Client: My target is a DUF6924 domain-containing protein from Rathayibacter, possibly just one domain of it.

Target sequence: MTISKIPRTKQVPVLRCDYSNDELWEHTWQEIQNATEEDFQPTVERVEDRSWDGLDTAVALEMVRSLKKSYPHPLVFFADAITMSTPEHTLFVAWAWKDEYEGQSMRCLPSDVLAIENNVIDNMPWEEFYDLVGEDGVSRME

Starting minibinder, 81 residues: MEFLEKFEKAETEEELLEALKELLELLDVVTDKEERKAILRTYFKVYMRWAKLFGNKYGVDIRKPFGNIRKIIEEFEEEQQ

Here is the predicted structure of the unmutated complex.
């Protein structure tokens, strides 16, 4: 069974990694998309491949480690089994570039995707969000 | 942190850029986790408002990362000389 590689998408990818509940996946996607500020929306795109169904975070991190240095996005989001089973629908997010943050990951709220994705590239460093991580592994701006 | 409310009232280009500058300076010195969260939330609101109203002037796109905000602030202050 071959697990597909993380694709080179136009926007930052949100990978669907749990296929147990289409309605909850759609709800989670809407939570991401509805978290707007000044009419800005997150610049992310959802990606589906059934080979990712049930992947755990260790596998997700290995997929991220295998990315080329030329990978265009600093982040990859994963909607996994924890996303589908927790009331906050937290996403797994991993730093994708081969720099000082290589190997770092956390969970985040769907409502925080806009802030995280829009800020980490040049202006607000990943560590500002990473340093908010609580004991449950979730970075919350609220 | 009630003092953060003043930053959310910023409306002019000068007010918005000064607010961003002050919020970045606060992030340099504040270490308390909950205070940092409040500063980050306020920074994000002010930045998005600035980007919407004035970002085009500096070539900032709503889908691109921040430009060098510190340099933009410096250039703005020089133009006001």
């Amino acid at each position: 069974m071959t697990i597909s590689k993380i694709p080179r998408t136009k926007q930052v990818p949100v990978l669907r990694c749990d296929y147990s509940n289409d309605e909850l996946w759609e709800h989670t996607w809407q939570e991401i998309q509805n978290a707007t500020e000044e009419d800005f929306q997150p610049t992310v795109e959802r990606v589906e491949d059934r080979s990712w169904d049930g992947l755990d975070t260790a596998v997700a991190l290995e997929m991220v480690r295998s990315l080329k240095k030329s990978y265009p996005h600093p982040l990859v989001f994963f909607a996994d089994a924890i996303t589908m089973s927790t009331p906050e629908h937290t996403l797994f997010v991993a730093w994708a570039w081969k720099d000082e943050y290589e190997g770092q990951s956390m969970r985040c709220l769907p409502s925080d995707v806009l802030a995280i994705e829009n800020n980490v590239i040049d202006n607000m460093p990943w560590e500002e969000f990473y340093d908010l991580v609580g004991e449950d592994g979730v970075s919350r701006m609220e | 942190m009630e003092f953060l409310e003043k930053f959310e009232k910023a409306e002019t280009e000068e007010e918005l850029l000064e607010a961003l500058k002050e919020l970045l300076e606060l992030l340099d010195v504040v270490t308390d986790k909950e205070e940092r969260k409040a500063i980050l939330r306020t920074y994000f609101k002010v930045y998005m408002r600035w980007a919407k109203l004035f970002g085009n002037k500096y070539g900032v796109d709503i889908r691109k990362p921040f430009g060098n905000i510190r340099k933009i602030i410096e250039e703005f202050e020089e133009e006001q000389q």

Where does the binder sit?

Consultant: Mainly its third helix and the following loop lie against a site combining target loops, around E38, F40, N123, M124 and M141, with helical residues such as N119 and L132. Every structure and binding change here is a computational prediction, not an observation.

Client: Evaluate the binder edits K37R/R49S/K52N against the start. K37 touches target L132, M141 and the R140 backbone; R49 and K52 lie against target E38, with K52 forming salt bridges to E38 and D39.

Consultant: This design probably underperforms, so the start stays. No reliable pose emerges. Removing positive charge beside an acidic loop is a plausible cause.

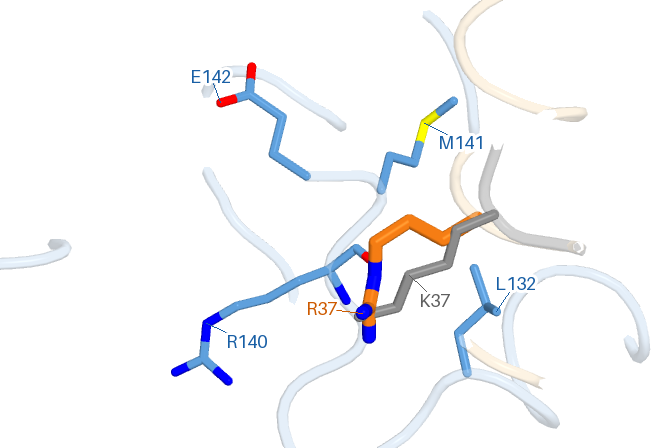
Binder edit K37R near target L132, R140 and M141, with the old side chain gray, the new orange and target residues blue. The close-ups each come from a single predicted structure, whose polar contacts are dashed; the discussion ignores those that don't recur across predictions.

Client: Does K37R/G67V disrupt association? K37 has those same contacts, and G67 grazes target N123.

Consultant: No, predicted association is strongly promoted, making this the best design so far. R37 hydrogen-bonds to the backbones of target L132 and R140, and the V67 backbone to N123. Arginine's multiple donors may suit exposed carbonyls, while valine may stiffen the loop. Both edits carry forward, their shares unresolved.

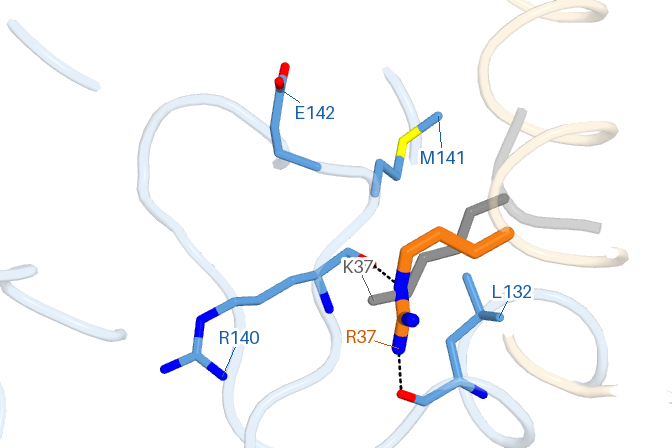
K37R beside target L132, R140, M141 and E142.

Client: Does I62L/P65L/V67L lose or gain affinity? I62 pairs backbones with target Q41, P65 rests on target F40 and N118, and V67 bonds to N123.

Consultant: It loses a great deal of predicted affinity against the best design so far, with no dependable pose. Replacing proline and two beta-branched residues may loosen the loop.

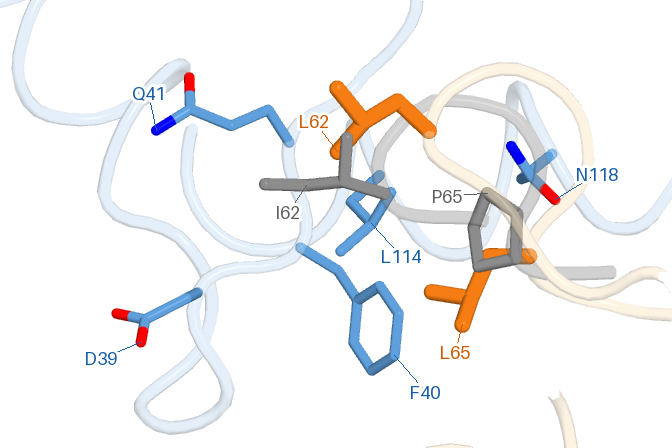
P65L and I62L near target F40, Q41 and N118.

Client: How does V60L/R63M compare? V60 contacts target F40, and R63 target T43.

Consultant: It probably underperforms the best design so far. M63 still reaches T43, but L60 makes no lasting contact, and binder P65 leaves F40. The loop may sit less snugly.

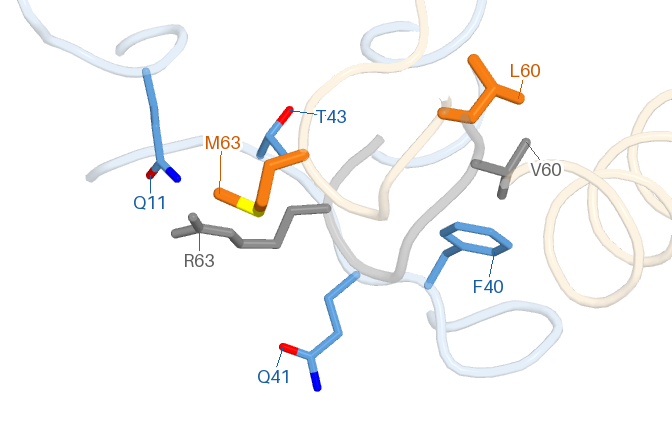
R63M and V60L near target F40, Q41 and T43.

Client: Does F44I/A51S/R63Y disrupt association? F44 lies against target E37, L114, A115 and M141, A51 against F40, and R63 against T43.

Consultant: No, predicted association is essentially unaffected, and the edits are not kept. I44 meets target A115, N119 and F129, S51 only brushes F40, and Y63 has no stable partner. Position 44 apparently does not require a ring.

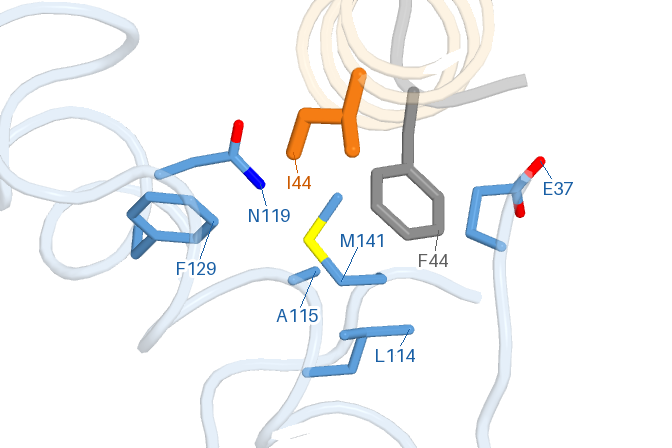
F44I among target L114, A115, N119 and F129.

Client: What happens to affinity with R41F/I62Y/F66H? R41 hydrogen-bonds to the target's M141 backbone, I62 pairs with Q41, and F66 covers target N118, N119 and N123.

Consultant: Predicted affinity falls sharply, and the pose becomes uncertain. Phenylalanine cannot supply arginine's side-chain hydrogen bonds, and histidine offers less nonpolar surface than F66, but any of these edits could be responsible.

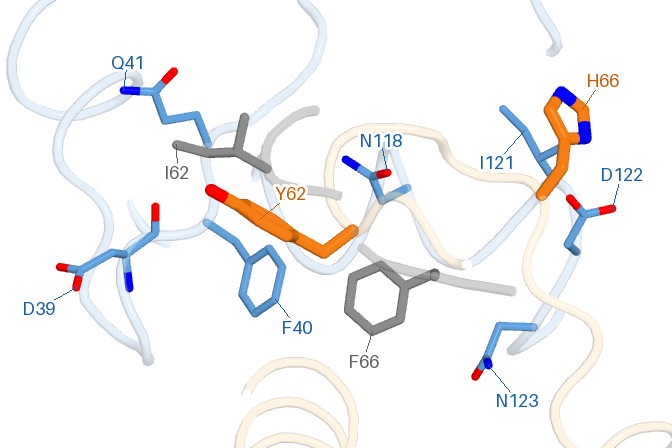
F66H and I62Y, overlaid on the earlier pose, near target F40, Q41, N118 and N123.

Client: Evaluate V60T/F66Y. V60 sits on target F40, and F66 on those asparagines.

Consultant: It probably matches the best design so far, which stays. T60 loses its contact and Y66 just skims target I121 and D122. Binder Y43 and Y47 now press against N123, perhaps compensating.

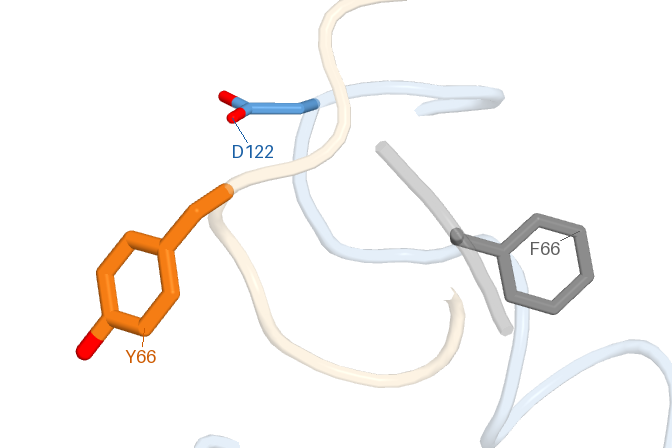
F66Y beside target D122, with the old binder overlaid on the new pose.

Client: Does K33Y/P65Y disrupt association? K33 touches target L132 and hydrogen-bonds to the V133 backbone; P65 rests on F40 and N118.

Consultant: Yes, association is predicted to suffer badly, leaving no trustworthy pose. This is another large loss involving P65, which suggests that its compact, rigid ring helps shape the loop.

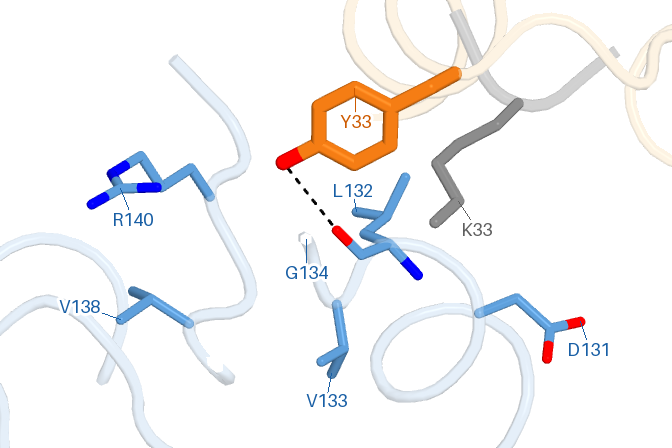
K33Y near target D131, L132 and V133.

Client: Does F44Q/F66K lose or gain affinity? F44 contacts the target patch around L114 and A115, and F66 the asparagines.

Consultant: It loses heavily in the predictions. Q44 touches A115 and hydrogen-bonds to N119, while K66 moves to target I121. Binder V60 and P65 both leave target F40. Giving up both rings together may sacrifice too much packing.

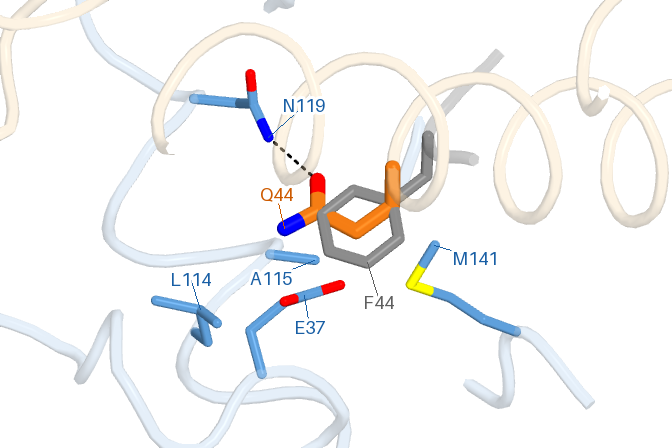
F44Q near target L114, A115 and N119.

Client: How does L24T/A51V compare? L24 scarcely reaches target M124, and A51 lies on F40.

Consultant: It probably performs about as well as the best design so far, and is not adopted. T24 has no persistent contact, and V51 still meets F40. Position 24 looks peripheral, and 51 seems to accept modest extra bulk.

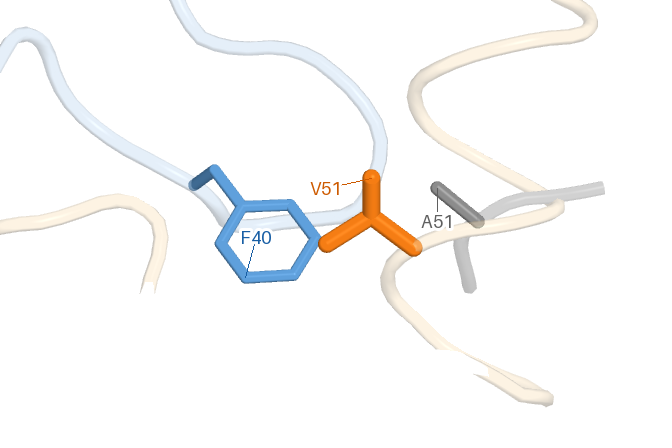
A51V against target F40.

Client: Does K33Y/D61E disrupt association? K33 contacts target L132 and V133, and D61 grazes F40.

Consultant: Yes, modelled association weakens. Y33 rests on L132 and bonds to its backbone, and E61 still only grazes F40. Binder R37 and R41 lose their bonds to the L132 and M141 backbones, a possible cost, though R37 gains one to target E142. Since a pose survives with K33Y here, P65Y may have driven the earlier, larger loss.

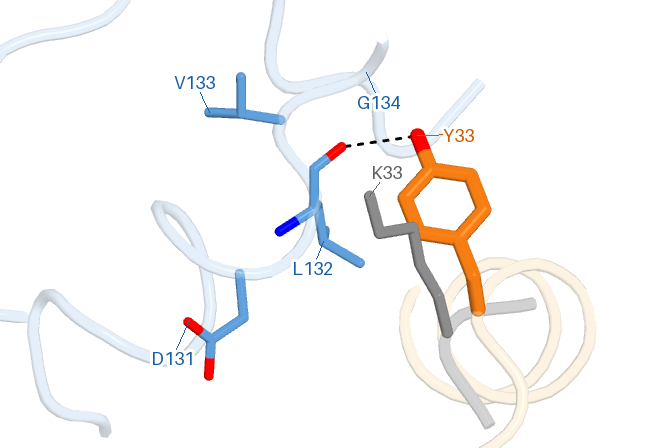
K33Y beside target L132, V133 and G134.

Client: Which way does affinity move with R37L/K52E/V60M? R37 bonds to the target's L132 and R140 backbones, K52 pairs with E38 and D39, and V60 touches F40.

Consultant: Predicted affinity drops steeply, without a credible pose. Leucine lacks arginine's donors, and E52 would face the target's acidic loop with a like charge. Either could explain it.

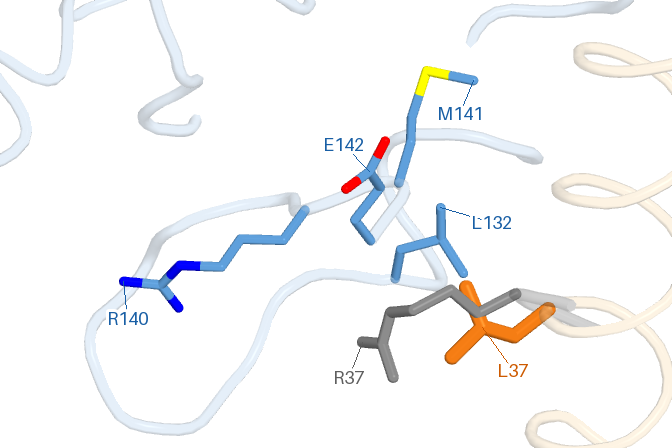
R37L near target L132, R140 and M141.

Client: Evaluate R63H/F66L. R63 contacts target T43, and F66 spans N118, N119 and N123.

Consultant: It probably falls short of the best design so far. H63 brushes target Q11, L66 lies on N118 and I121, and the binder's V67 backbone releases N123. Leucine may support the loop less well than a flat ring.

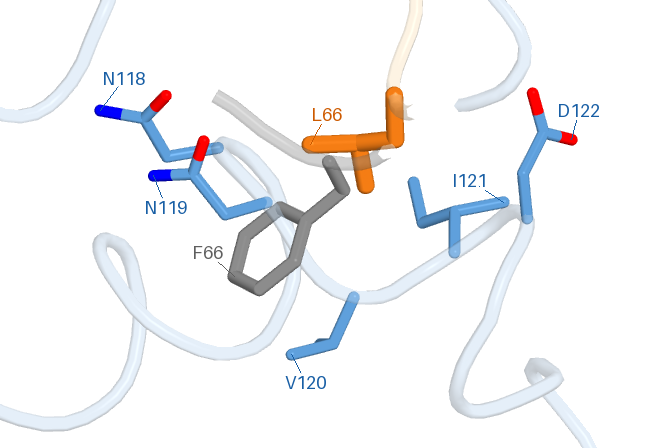
F66L near target N118, N119 and I121, with the old binder overlaid on the new pose.

Client: Does Y43F/M48L disrupt association? Y43 hydrogen-bonds to target N123 and lies on M124; M48 touches target E37, E38 and F40.

Consultant: No, predicted association improves, and both edits join the best design so far. F43 keeps M124, while L48 contacts target T36, E38 and F40. The hydroxyl appears dispensable, and leucine, less flexible than methionine, may settle more readily against F40.

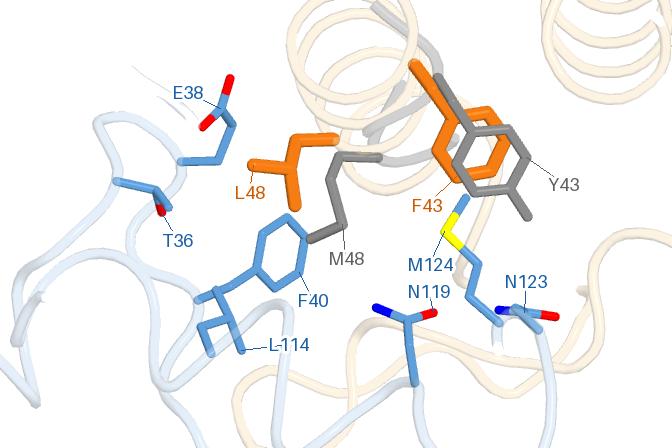
M48L and Y43F near target T36, E38, F40, N123 and M124.

Client: Does R37L/F43L lose or gain affinity? R37 bonds to the target's R140 backbone and touches M141; F43 rests on M124.

Consultant: A large loss is predicted, with no convincing pose. Both designs containing R37L fare this way, hinting that 37 needs a long polar side chain, although losing the ring against M124 may contribute.

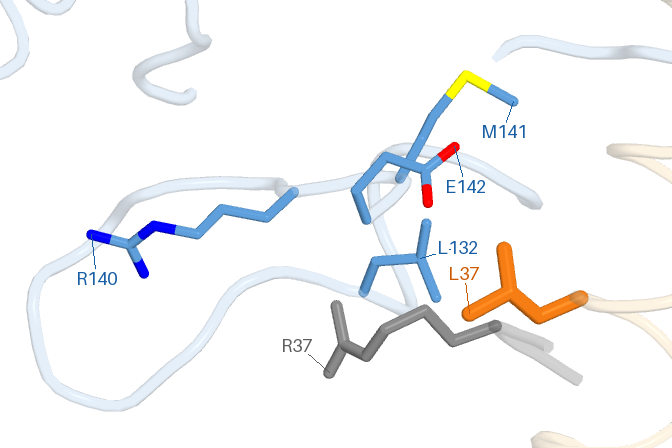
R37L beside target R140, M141 and E142.

Client: How does F44N/Y47Q/I62K compare? F44 now contacts target A115, M124, F129 and M141, Y47 has no consistent partner, and I62 pairs backbones with Q41.

Consultant: It probably outperforms by a wide margin, becoming the best design so far with all three edits. N44 hydrogen-bonds to target N119 and Q47 to N123, while K62 skims F40. Amides both donate and accept hydrogen bonds, which may suit these asparagines. Yet Q44 also reached N119 in a much poorer design lacking F66, so that bond alone is evidently insufficient.

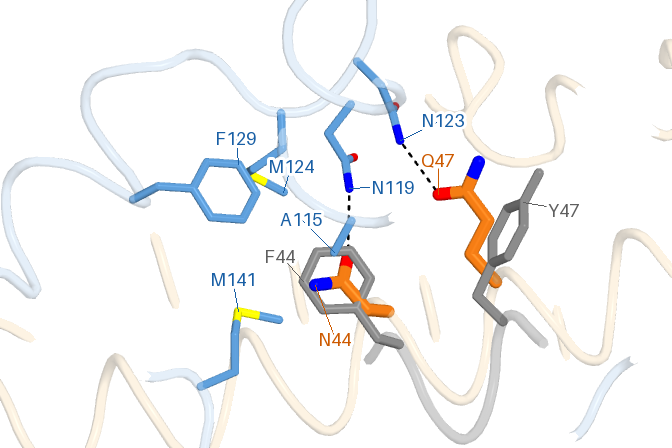
F44N and Y47Q near target A115, N119, N123 and M124.

Client: Does F43N/L48I/F66H disrupt association? F43 lies on target M124, L48 on E38 and F40, and F66 on A115, N118 and N119, with its backbone bonded to N118.

Consultant: Yes, severely, according to the predictions. N43 hardly reaches M124, I48 shifts from F40 toward T36, and binder N44 loses N119. H66 hydrogen-bonds to target D122 and the N118 backbone, but these bonds apparently cannot replace the lost nonpolar packing.

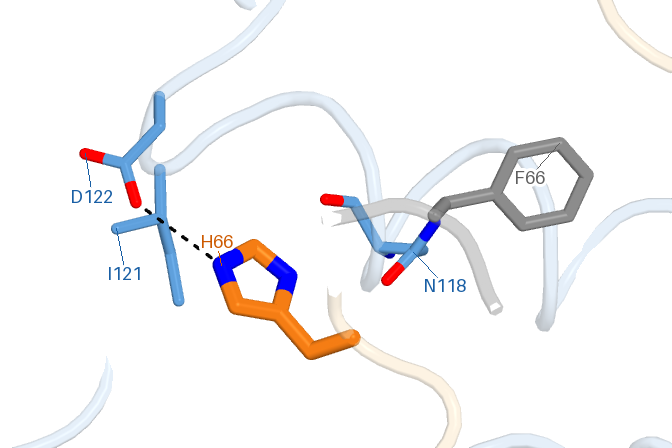
F66H near target N118, I121 and D122, with the old binder overlaid on the new pose.

Client: Which design is best overall?

Consultant: The one carrying K37R/Y43F/F44N/Y47Q/M48L/I62K/G67V. It is predicted to bind far better than the start, with a confidently modelled interface.

Final sequence: MEFLEKFEKAETEEELLEALKELLELLDVVTDKEERRAILRTFNKVQLRWAKLFGNKYGVDKRKPFVNIRKIIEEFEEEQQ

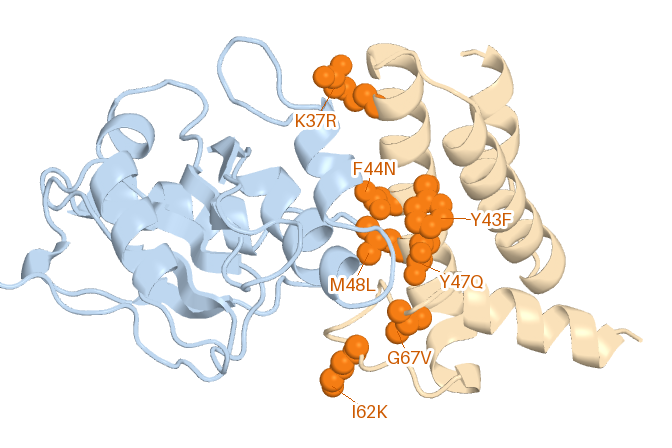
The whole final complex, target pale blue and binder pale orange, with side chains that differ from the start as orange spheres.

Client: What does this target want from a binder?

Consultant: The predictions favor a helix combining nonpolar packing with well-placed polar groups, though no edit was tested alone. Binder K33, R37 and R41 supply long donors to the target backbone at V133, R140 and M141. R36 and K52 put positive charges opposite target E128 and E38. Hydrophobic L40 and F43 cover target M124, while L48 and a small residue at 51 meet target F40. Between these patches, the amides N44 and Q47 pair with target N119 and N123.

In the binder's loop, the predictions favor P65 against F40, an aromatic at 66, with phenylalanine best supported, and V67 with its backbone bonded to N123. They discourage leucine at 37, removing or reversing the charge at 52, losing the ring at 43, bulky replacements for P65, and histidine, lysine or leucine at 66.